User: I have a target, the F420-non-reducing hydrogenase iron-sulfur subunit D domain-containing protein, and a nanobody meant to bind it. Residues are numbered sequentially along each chain as shown.
Target sequence: MYEPKIIGYLCTYCSYPGADLAGTSRIKYPPNVNIIRVLCSGRVSPELILRTFREGADGVLVGGCHFGDCHFINGNHRTAKRIPILKKILEYAGIEPQRLRLEWISASEGERFAEVVKEFTETIQGLPPIREVLR
Starting nanobody: EVQLVESGGGLVQAGGSLRLSCAASGRTSSIETMGWFRQAPGKERTFVARIIWSSGSTYYADSVKGRFTISRDNAKNTVYLQMNSLKPEDTAIYYCAAIAKLNPYSNKPYWGQGTQVTVSS

Predicted starting complex, target first:
């Protein structure tokens, strides 16, 4: 399998600590996920995601808090509405919408984080490398 | 859940043709993309072709463009790979892949078991 370049934009309060827990617990997941901590998933703009693909990411994972746990009240709700729309924009732009994934991951879910990353890596491996799609 | 079963592999002489089939079963209505990958001995699995289920839009690796054709049969939930002008370099295990919608935010990959294609010179 080619080695996908995956960028993970993870919420500092939930998903980022969950990813940190997976690492400290030595739960195996693919090593090519680059994690970028964000204050809230609601701050991950469509422009940022599109730029991330254009710079060579094969996949983008957005990690947010479960509903009711968001420190910014409406951040995860805004993300939930934005992602399906952005997937349609990606399709129009010639980028497979499956390259973008949103997950709700708590700080205690290190094993679930590792499972999501493994599954997402396999999804991206079922698509051509992004540089072959972008011309 | 989606299950994928490949068929149609075999031994063929250079310049020959084969048609691979991949039958999907289970939750087939959620399939968004199907495609073919191949893995030569000692190499990584590489992309061959994919088809977007809703539009029929196709995309091919440069190494097979013009020789291979991906197509589908909606009634049978089956994707095909017509391989023409085969070369020894096309020798590989060919895997069917499907990407199915899980929810509005995420997708899940499914893989077949693979079918061997051997092209002798």
């Amino acid at each position: 399998m080619y080695e996908p370049k995956i960028i993970g934009y993870l919420c500092t309060y939930c998903s980022y600590p969950g990813a940190d827990l997976a690492g400290t617990s030595r739960i195996k997941y693919p090593p090519n996920v680059n994690i970028i901590r964000v204050l809230c998933s609601g701050r991950v703009s469509p422009e940022l995601i599109l730029r991330t693909f254009r710079e060579g990411a094969d996949g983008v994972l957005v990690g947010g808090c479960h509903f009711g746990d968001c420190h910014f009240i409406n951040g995860n709700h805004r993300t939930a509405k934005r992602i399906p729309i952005l997937k349609k924009i990606l399709e129009y732009a010639g980028i497979e919408p499956q390259r973008l994934r949103l997950e709700w991951i708590s700080a205690s879910e290190g094993e679930r984080f590792a499972e999501v990353v493994k599954e997402f890596t396999e999804t991206i491996q079922g698509l051509p490398p992004i540089r072959e799609v972008l011309r | 859940e989606v299950q994928l079963v490949e068929s149609g592999g075999g031994l063929v002489q250079a310049g020959g043709s084969l048609r691979l089939s991949c039958a999907a079963s289970g939750r087939t209505s959620s399939i968004e993309t199907m495609g073919w990958f191949r893995q030569a001995p000692g190499k990584e699995r590489t992309f061959v072709a994919r088809i977007i289920w809703s539009s029929g839009s196709t995309y091919y690796a440069d190494s097979v463009k013009g020789r291979f054709t991906i197509s589908r049969d909606n009634a049978k939930n089956t994707v095909y790979l017509q391989m023409n002008s085969l070369k020894p370099e096309d020798t590989a295990i060919y895997y069917c892949a499907a990407i199915a919608k899980l929810n509005p935010y995420s997708n899940k990959p499914y893989w077949g078991q693979g079918t061997q294609v051997t092209v002798s010179s």
How does the starting design sit?

Model: It takes hold mostly through CDR3. The binder's Y105 packs on target residues A80, I83, P84 and L102, and its backbone hydrogen-bonds with that of L102. Nearby, binder I99 packs on Q98, T123, G126 and L127, S106 on R101, and N107 on Q98. P109 rests on E122 and T123, and K108 on E119.

CDR1 gives E32, which hydrogen-bonds to Q98. CDR2 gives R50, in a salt bridge with E96, and Y59, which packs on P128 and E132 and hydrogen-bonds to R135 and to the backbone of E132. Framework residues F37, R45, F47 and W111 add contacts with Q125, G126, M1 and P128. One blemish is binder K65, close to the like-charged R135.

All of this, structures and outcomes alike, is computed at the modelled interface; nothing here is measured.

User: Trial 1 makes two substitutions, E32->S in CDR1 and Y59->W in CDR2. What happens?

Model: The pair is predicted to be very harmful, so the incumbent stays. E32 gives up its hydrogen bond to Q98, and Y59 its contacts with P128, E132 and R135. The model doesn't settle on a placement for the variant, so no new contacts can be read. Serine is shorter and uncharged, and tryptophan is bulkier than tyrosine; either change could plausibly hurt, and the trial can't separate them.

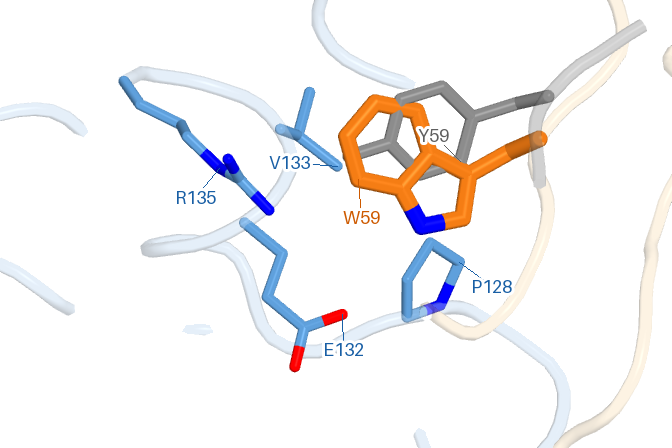
Close-up of Y59->W, with the old side chain in gray, the new one in orange and target residues P128, E132, V133 and R135 in blue. Throughout, dashed lines are the polar contacts of just the one model drawn; the text counts only contacts that most of the models share.

User: Trial 2 starts from the same incumbent and makes Y59->S and Y105->G. How does that fare?

Model: It is a poorer predicted binder, and the incumbent stays. Both substitutions remove a large aromatic side chain: Y59 from beside P128 and E132, Y105 from beside A80, I83, P84 and L102. The predicted pose is again too uncertain to show what replaces them. The likely reason is lost packing surface, though the share owed to each position is unknown.

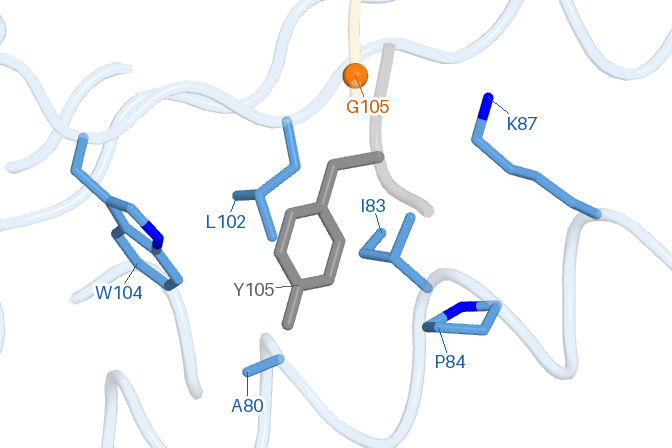
Close-up of Y105->G, with target residues A80, I83, P84, K87, L102 and W104.

User: Trial 3 is a single substitution in CDR3, I99->L. Does it matter?

Model: Yes, the modelled interface deteriorates greatly, and I99 stays in the incumbent. This isoleucine packs on Q98, T123, G126 and L127, and with leucine there the model loses confidence in how the nanobody docks. The two side chains are equally greasy and have the same number of atoms, but they branch at different points. That suggests shape, not hydrophobicity, is what counts here.

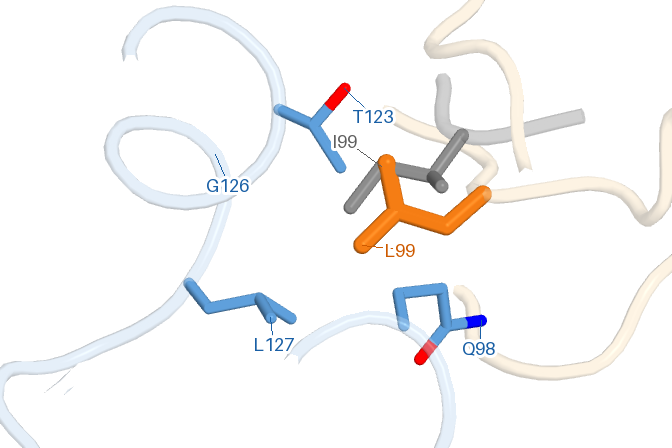
Close-up of I99->L, with target residues Q98, T123, G126 and L127.

User: Trial 4 makes K108->I, also in CDR3. What does the prediction say?

Model: It is predicted to be harmless, with no real gain, so the incumbent keeps K108. The lysine packs on E119, while the isoleucine only grazes E119 and T123. Meanwhile the backbone of the neighboring N107 picks up a hydrogen bond to T123. Position 108 seems to contribute little, since swapping a charged side chain for a nonpolar one leaves the outcome level.

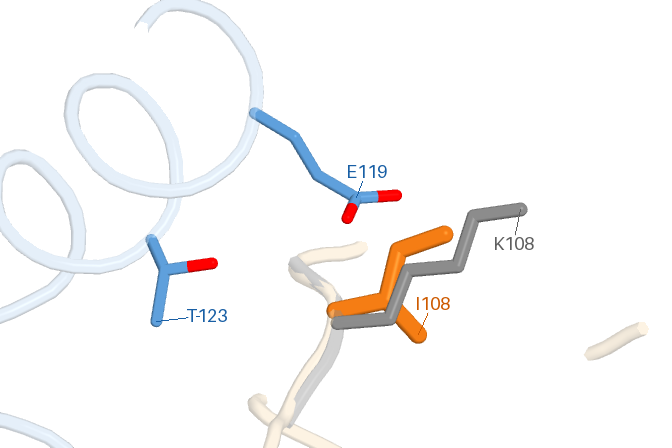
Close-up of K108->I, with target residues E119 and T123.

User: Trial 5 makes Y105->H, at the center of the CDR3 contact. And the result?

Model: Predicted binding is essentially unchanged, and the incumbent keeps Y105. The histidine still packs on L102 but loses A80, I83, P84 and the backbone pairing with L102. Elsewhere, R50 now packs on E96, Y59 on V133, and the N107 backbone hydrogen-bonds to T123, while F37 lets go of Q125. The new contacts may offset the lost ones.

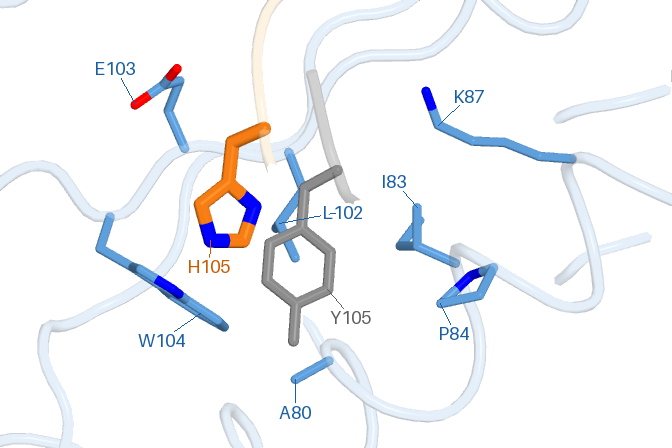
Close-up of Y105->H, with target residues A80, I83, P84, K87, L102, E103 and W104.

User: Trial 6 turns to the neighboring loop residue, N107->S. What changes?

Model: This is a better predicted binder, and S107 joins the incumbent. The serine still packs on Q98, and its backbone now hydrogen-bonds to T123. In CDR1, T33 gains a hydrogen bond to Q98, while I99 gives up its contact with T123. The backbone bond can't be the whole story, because it also appears in trials 4 and 5 without a gain. A smaller side chain may simply suit this spot.

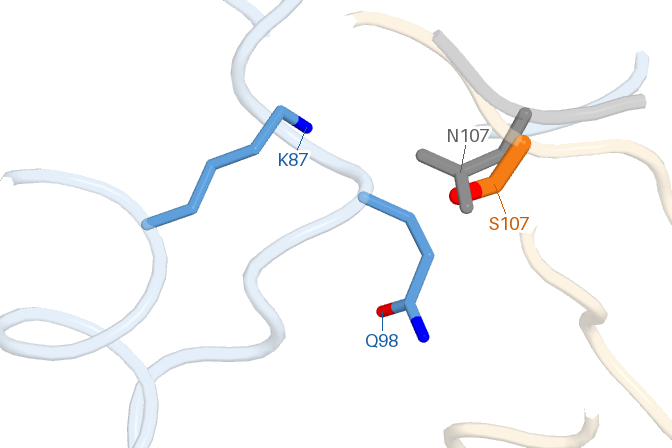
Close-up of N107->S, with target residues K87 and Q98.

User: Trial 7 works from that incumbent and makes Y105->A and S107->I together. How does it do?

Model: Predicted binding is greatly reduced, and the incumbent stands. Its Y105 also hydrogen-bonds to the backbone of A80, on top of the earlier packing and backbone pairing. The variant has no reliably predicted pose. Alanine is far too small to cover the surface tyrosine covers, and isoleucine puts nonpolar bulk where serine sits against Q98. Both may contribute, but they aren't tested apart.

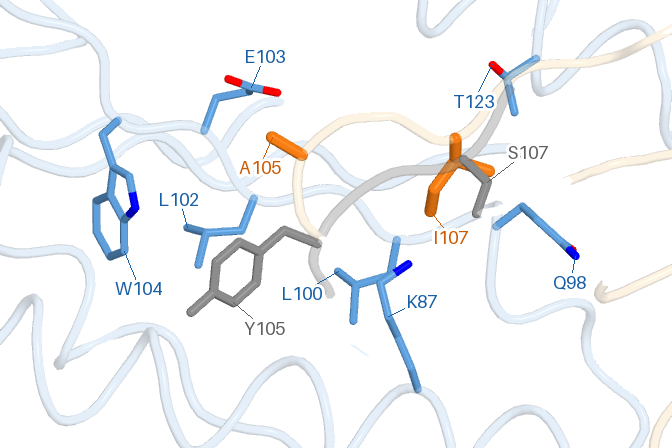
Close-up of Y105->A and S107->I, the variant laid onto the earlier design's pose, with target residues K87, Q98, L100, L102, E103, W104 and T123.

User: Trial 8 makes S106->N and S107->E. What is the outcome?

Model: The pair is predicted to be very harmful, so both serines stay. In the incumbent, S106 packs on R101, and S107 packs on Q98 with its backbone bonded to T123. Once both are replaced, the predicted docking becomes unreliable. Each new side chain is larger than serine, and glutamate adds a charge, so crowding is a reasonable guess, with the blame undivided.

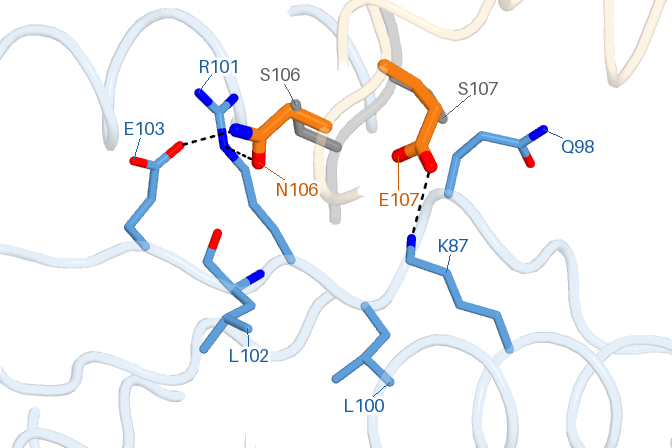
Close-up of S107->E and S106->N, with target residues K87, Q98, L100, R101, L102 and E103.

User: Trial 9 makes just Y105->L. What does that show?

Model: The modelled interface deteriorates, and Y105 remains. Leucine keeps the packing on L102 but loses A80, I83 and P84, along with both hydrogen bonds, to the backbones of A80 and L102. Leucine is neither aromatic nor polar, whereas histidine, harmless here in the earlier incumbent, is both. That may be why a merely greasy side chain isn't enough.

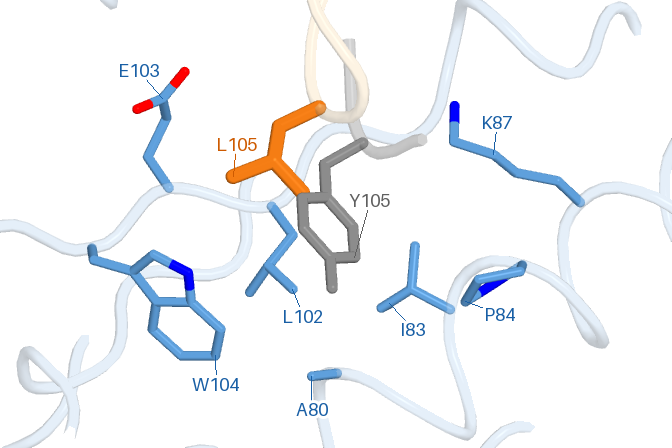
Close-up of Y105->L, with target residues A80, I83, P84, K87, L102, E103 and W104.

User: Trial 10 combines S55->G in CDR2 with S107->R in CDR3. How does it compare?

Model: It is a much poorer predicted binder, and the incumbent is kept. S55 makes only a faint contact with E91, so it has little to lose; S107 has more at stake, with Q98 and T123. The model gives no dependable pose for the pair. Position 107 has now fared badly with isoleucine, glutamate and arginine, each time with a partner substitution. Their shared feature is size, not charge.

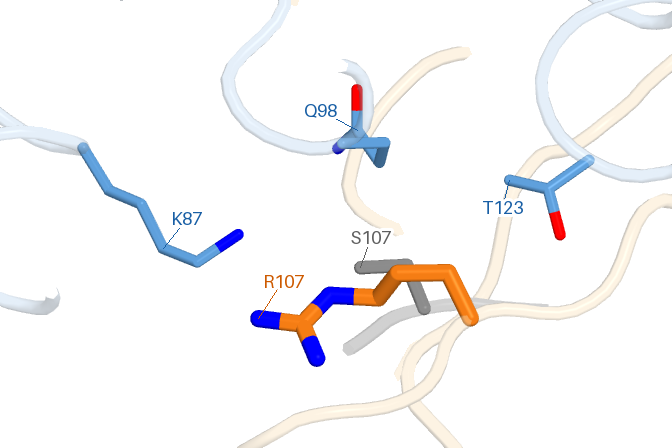
Close-up of S107->R, with target residues K87, Q98 and T123.

User: Trial 11 makes I52->Y in CDR2 and S106->Q in CDR3. What then?

Model: Predicted binding falls sharply, and neither substitution is carried forward. I52 packs on E91 and S106 on R101, and the variant's placement is too uncertain to show what becomes of either contact. Both replacements are larger than the originals, so they may not fit, but the trial doesn't say which one does the damage.

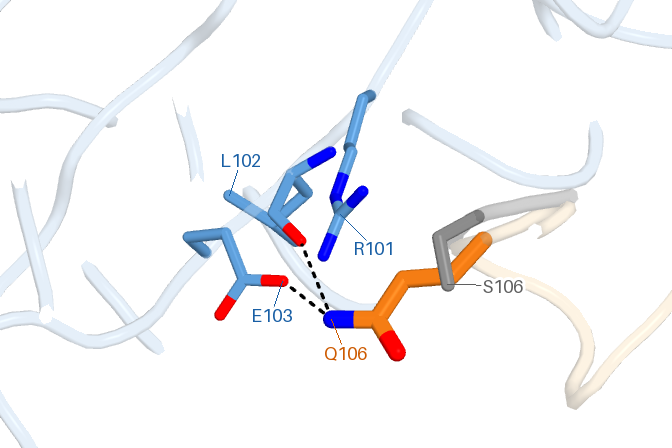
Close-up of S106->Q, with target residues R101, L102 and E103.

User: Trial 12 is S57->N in CDR2. Does it do anything?

Model: It is predicted to be harmful, and the incumbent keeps S57. This serine has no steady contact with the target, and the variant lacks a trustworthy pose, so the contacts don't explain the result. Asparagine is larger than serine, and an indirect effect on the loop is possible, but that is only a guess.

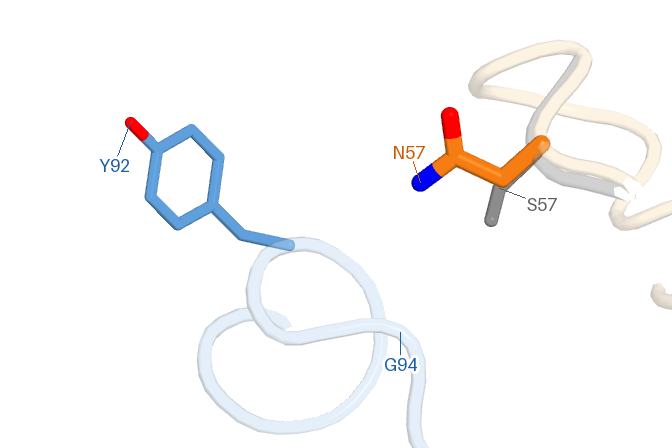
Close-up of S57->N, the variant laid onto the earlier design's pose, with target residues Y92 and G94.

User: Trial 13 makes T33->D in CDR1. Which way does it go?

Model: The predicted interface is worse, and T33 stays. Aspartate keeps the hydrogen bond to Q98, but the whole pose shifts. E32 loses its own bond to Q98, R45 leaves M1, and F47 moves from P128 to G126. R50 gains a hydrogen bond to the backbone of G126 and packs on L127, which evidently doesn't compensate. A likely cause is the added negative charge in a region that already holds the target's E96.

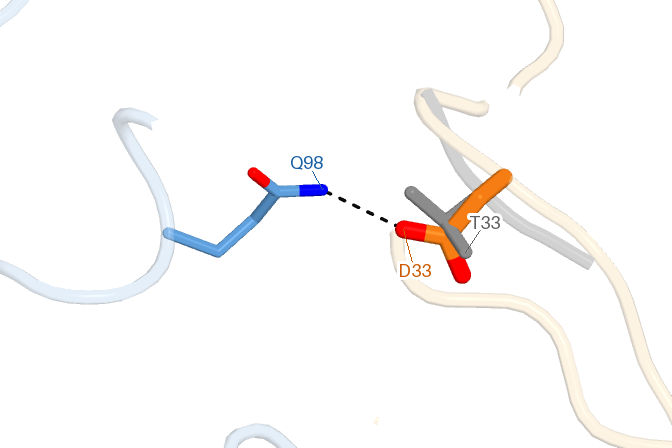
Close-up of T33->D, the old binder laid onto the new pose, with target residue Q98.

User: Trial 14 makes two CDR2 substitutions, S54->K and Y59->L. What does the model predict?

Model: The modelled interface improves greatly, and K54 and L59 both enter the incumbent. K54 has no steady contact, and S54's hydrogen bond to E91 is gone. L59 still packs on P128, E132 and V133, without tyrosine's hydrogen bond to the backbone of E132. T33 now packs on L127, and R50 on P128. A compact nonpolar side chain may suit the surface around P128 and V133, but the pair shares the credit for now.

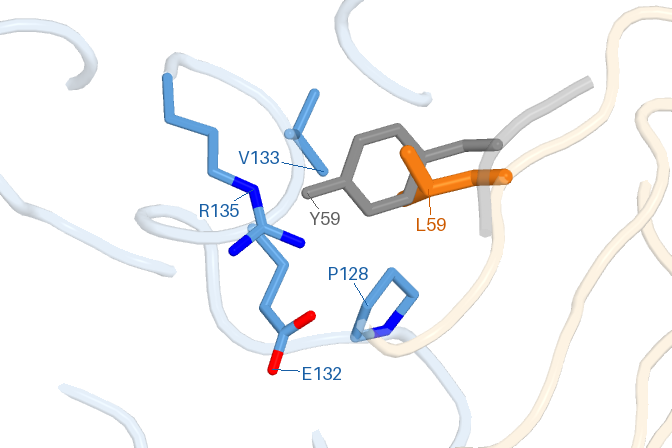
Close-up of Y59->L, with target residues P128, E132, V133 and R135.

User: Trial 15 makes E32->S and R50->L in the new incumbent. How does it turn out?

Model: The pair is predicted to be very harmful, and E32 and R50 stay. E32 hydrogen-bonds to and packs on Q98; R50 forms the salt bridge with E96 and packs on P128. No firm pose is predicted without them. Leucine can't pair with the charge on E96, and serine is shorter than glutamate, so both losses are plausible causes.

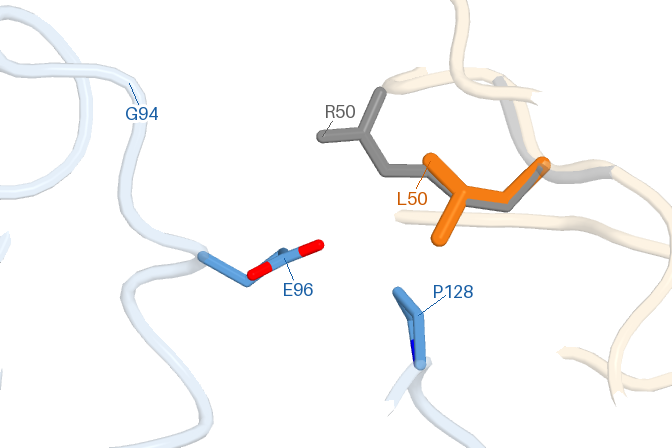
Close-up of R50->L, the variant laid onto the earlier design's pose, with target residues G94, E96 and P128.

User: Trial 16 makes L59->Y, leaving K54 in place. What does that tell us?

Model: Tyrosine here is a much poorer predicted binder, so L59 stays. This isolates position 59: with K54 present, leucine is strongly preferred. The contacts don't readily explain why. Y59 packs on the same P128, E132 and V133 and regains its hydrogen bond to the backbone of E132, E44 bonds to the backbone of M1, and I52 packs on E91. The one listed loss is E32's bond to Q98.

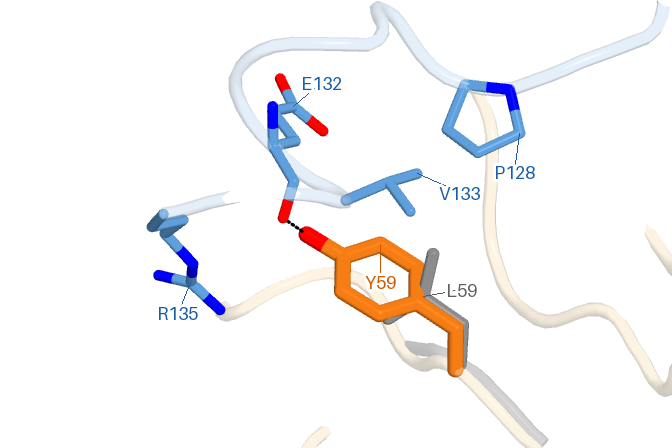
Close-up of L59->Y, with target residues P128, E132, V133 and R135.

User: Trial 17 returns to CDR1 with T33->I. What is the result?

Model: Predicted binding is improved, and I33 joins the incumbent. Threonine packs on L127; isoleucine packs on E96 and Q98 instead. D62 now lies near the like-charged E132, a possible cost that doesn't cancel the gain. Isoleucine is larger and more nonpolar than threonine, which may help it fill this spot, and it brings none of aspartate's charge.

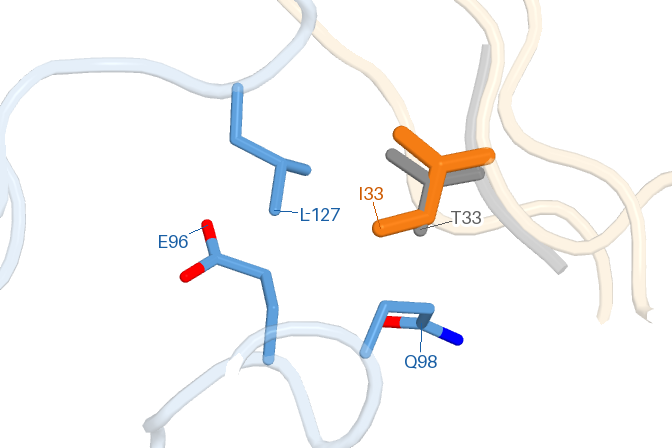
Close-up of T33->I, with target residues E96, Q98 and L127.

User: So which design is best overall, and how does it differ from the start?

Model: The best is the incumbent after trial 17, predicted to be far better than the start and with a confidently modelled interface. It carries T33->I, S54->K, Y59->L and N107->S.
Final nanobody: EVQLVESGGGLVQAGGSLRLSCAASGRTSSIEIMGWFRQAPGKERTFVARIIWKSGSTLYADSVKGRFTISRDNAKNTVYLQMNSLKPEDTAIYYCAAIAKLNPYSSKPYWGQGTQVTVSS

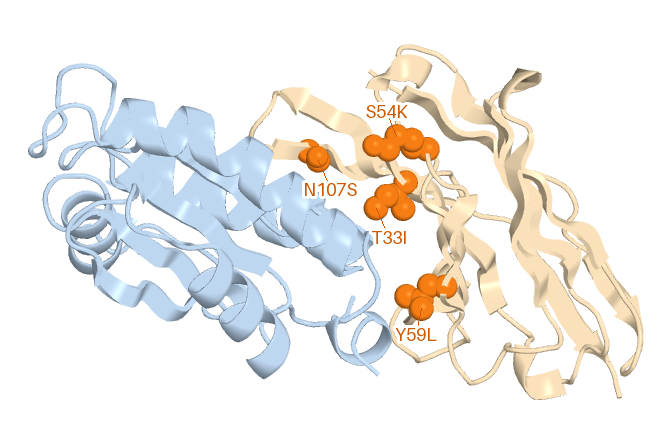
The whole final complex, with the target in pale blue, the binder in pale orange and the side chains that differ from the start as orange spheres.

User: What does this target want from a binder?

Model: The predictions favor a snug, mostly nonpolar contact with a few well-placed polar anchors. In CDR3, they favor isoleucine at 99, where even leucine does badly, and tyrosine at 105, reaching A80, I83, P84 and L102. Histidine is tolerated at 105 in the early incumbent, but leucine is worse, and alanine and glycine fare poorly alongside other substitutions. Serine is preferred to asparagine at 107, and the larger side chains tried there all fail in pairs. S106 is best left alone, though its replacements are never tested singly. Position 108 looks permissive.

In CDR1, the predictions favor a nonpolar isoleucine at 33 and disfavor an acid. E32 and R50 appear to anchor Q98 and E96, but they are replaced only in combinations, so their separate worth is uncertain. In CDR2, leucine at 59 is clearly favored over tyrosine once K54 is present; K54's own contribution remains untested, and it ends up near the like-charged K88. S57 is better kept, for reasons the contacts don't show.

The things to avoid are bulk at 107, negative charge at 33, and trading a good shape for an extra hydrogen bond, as L59->Y does.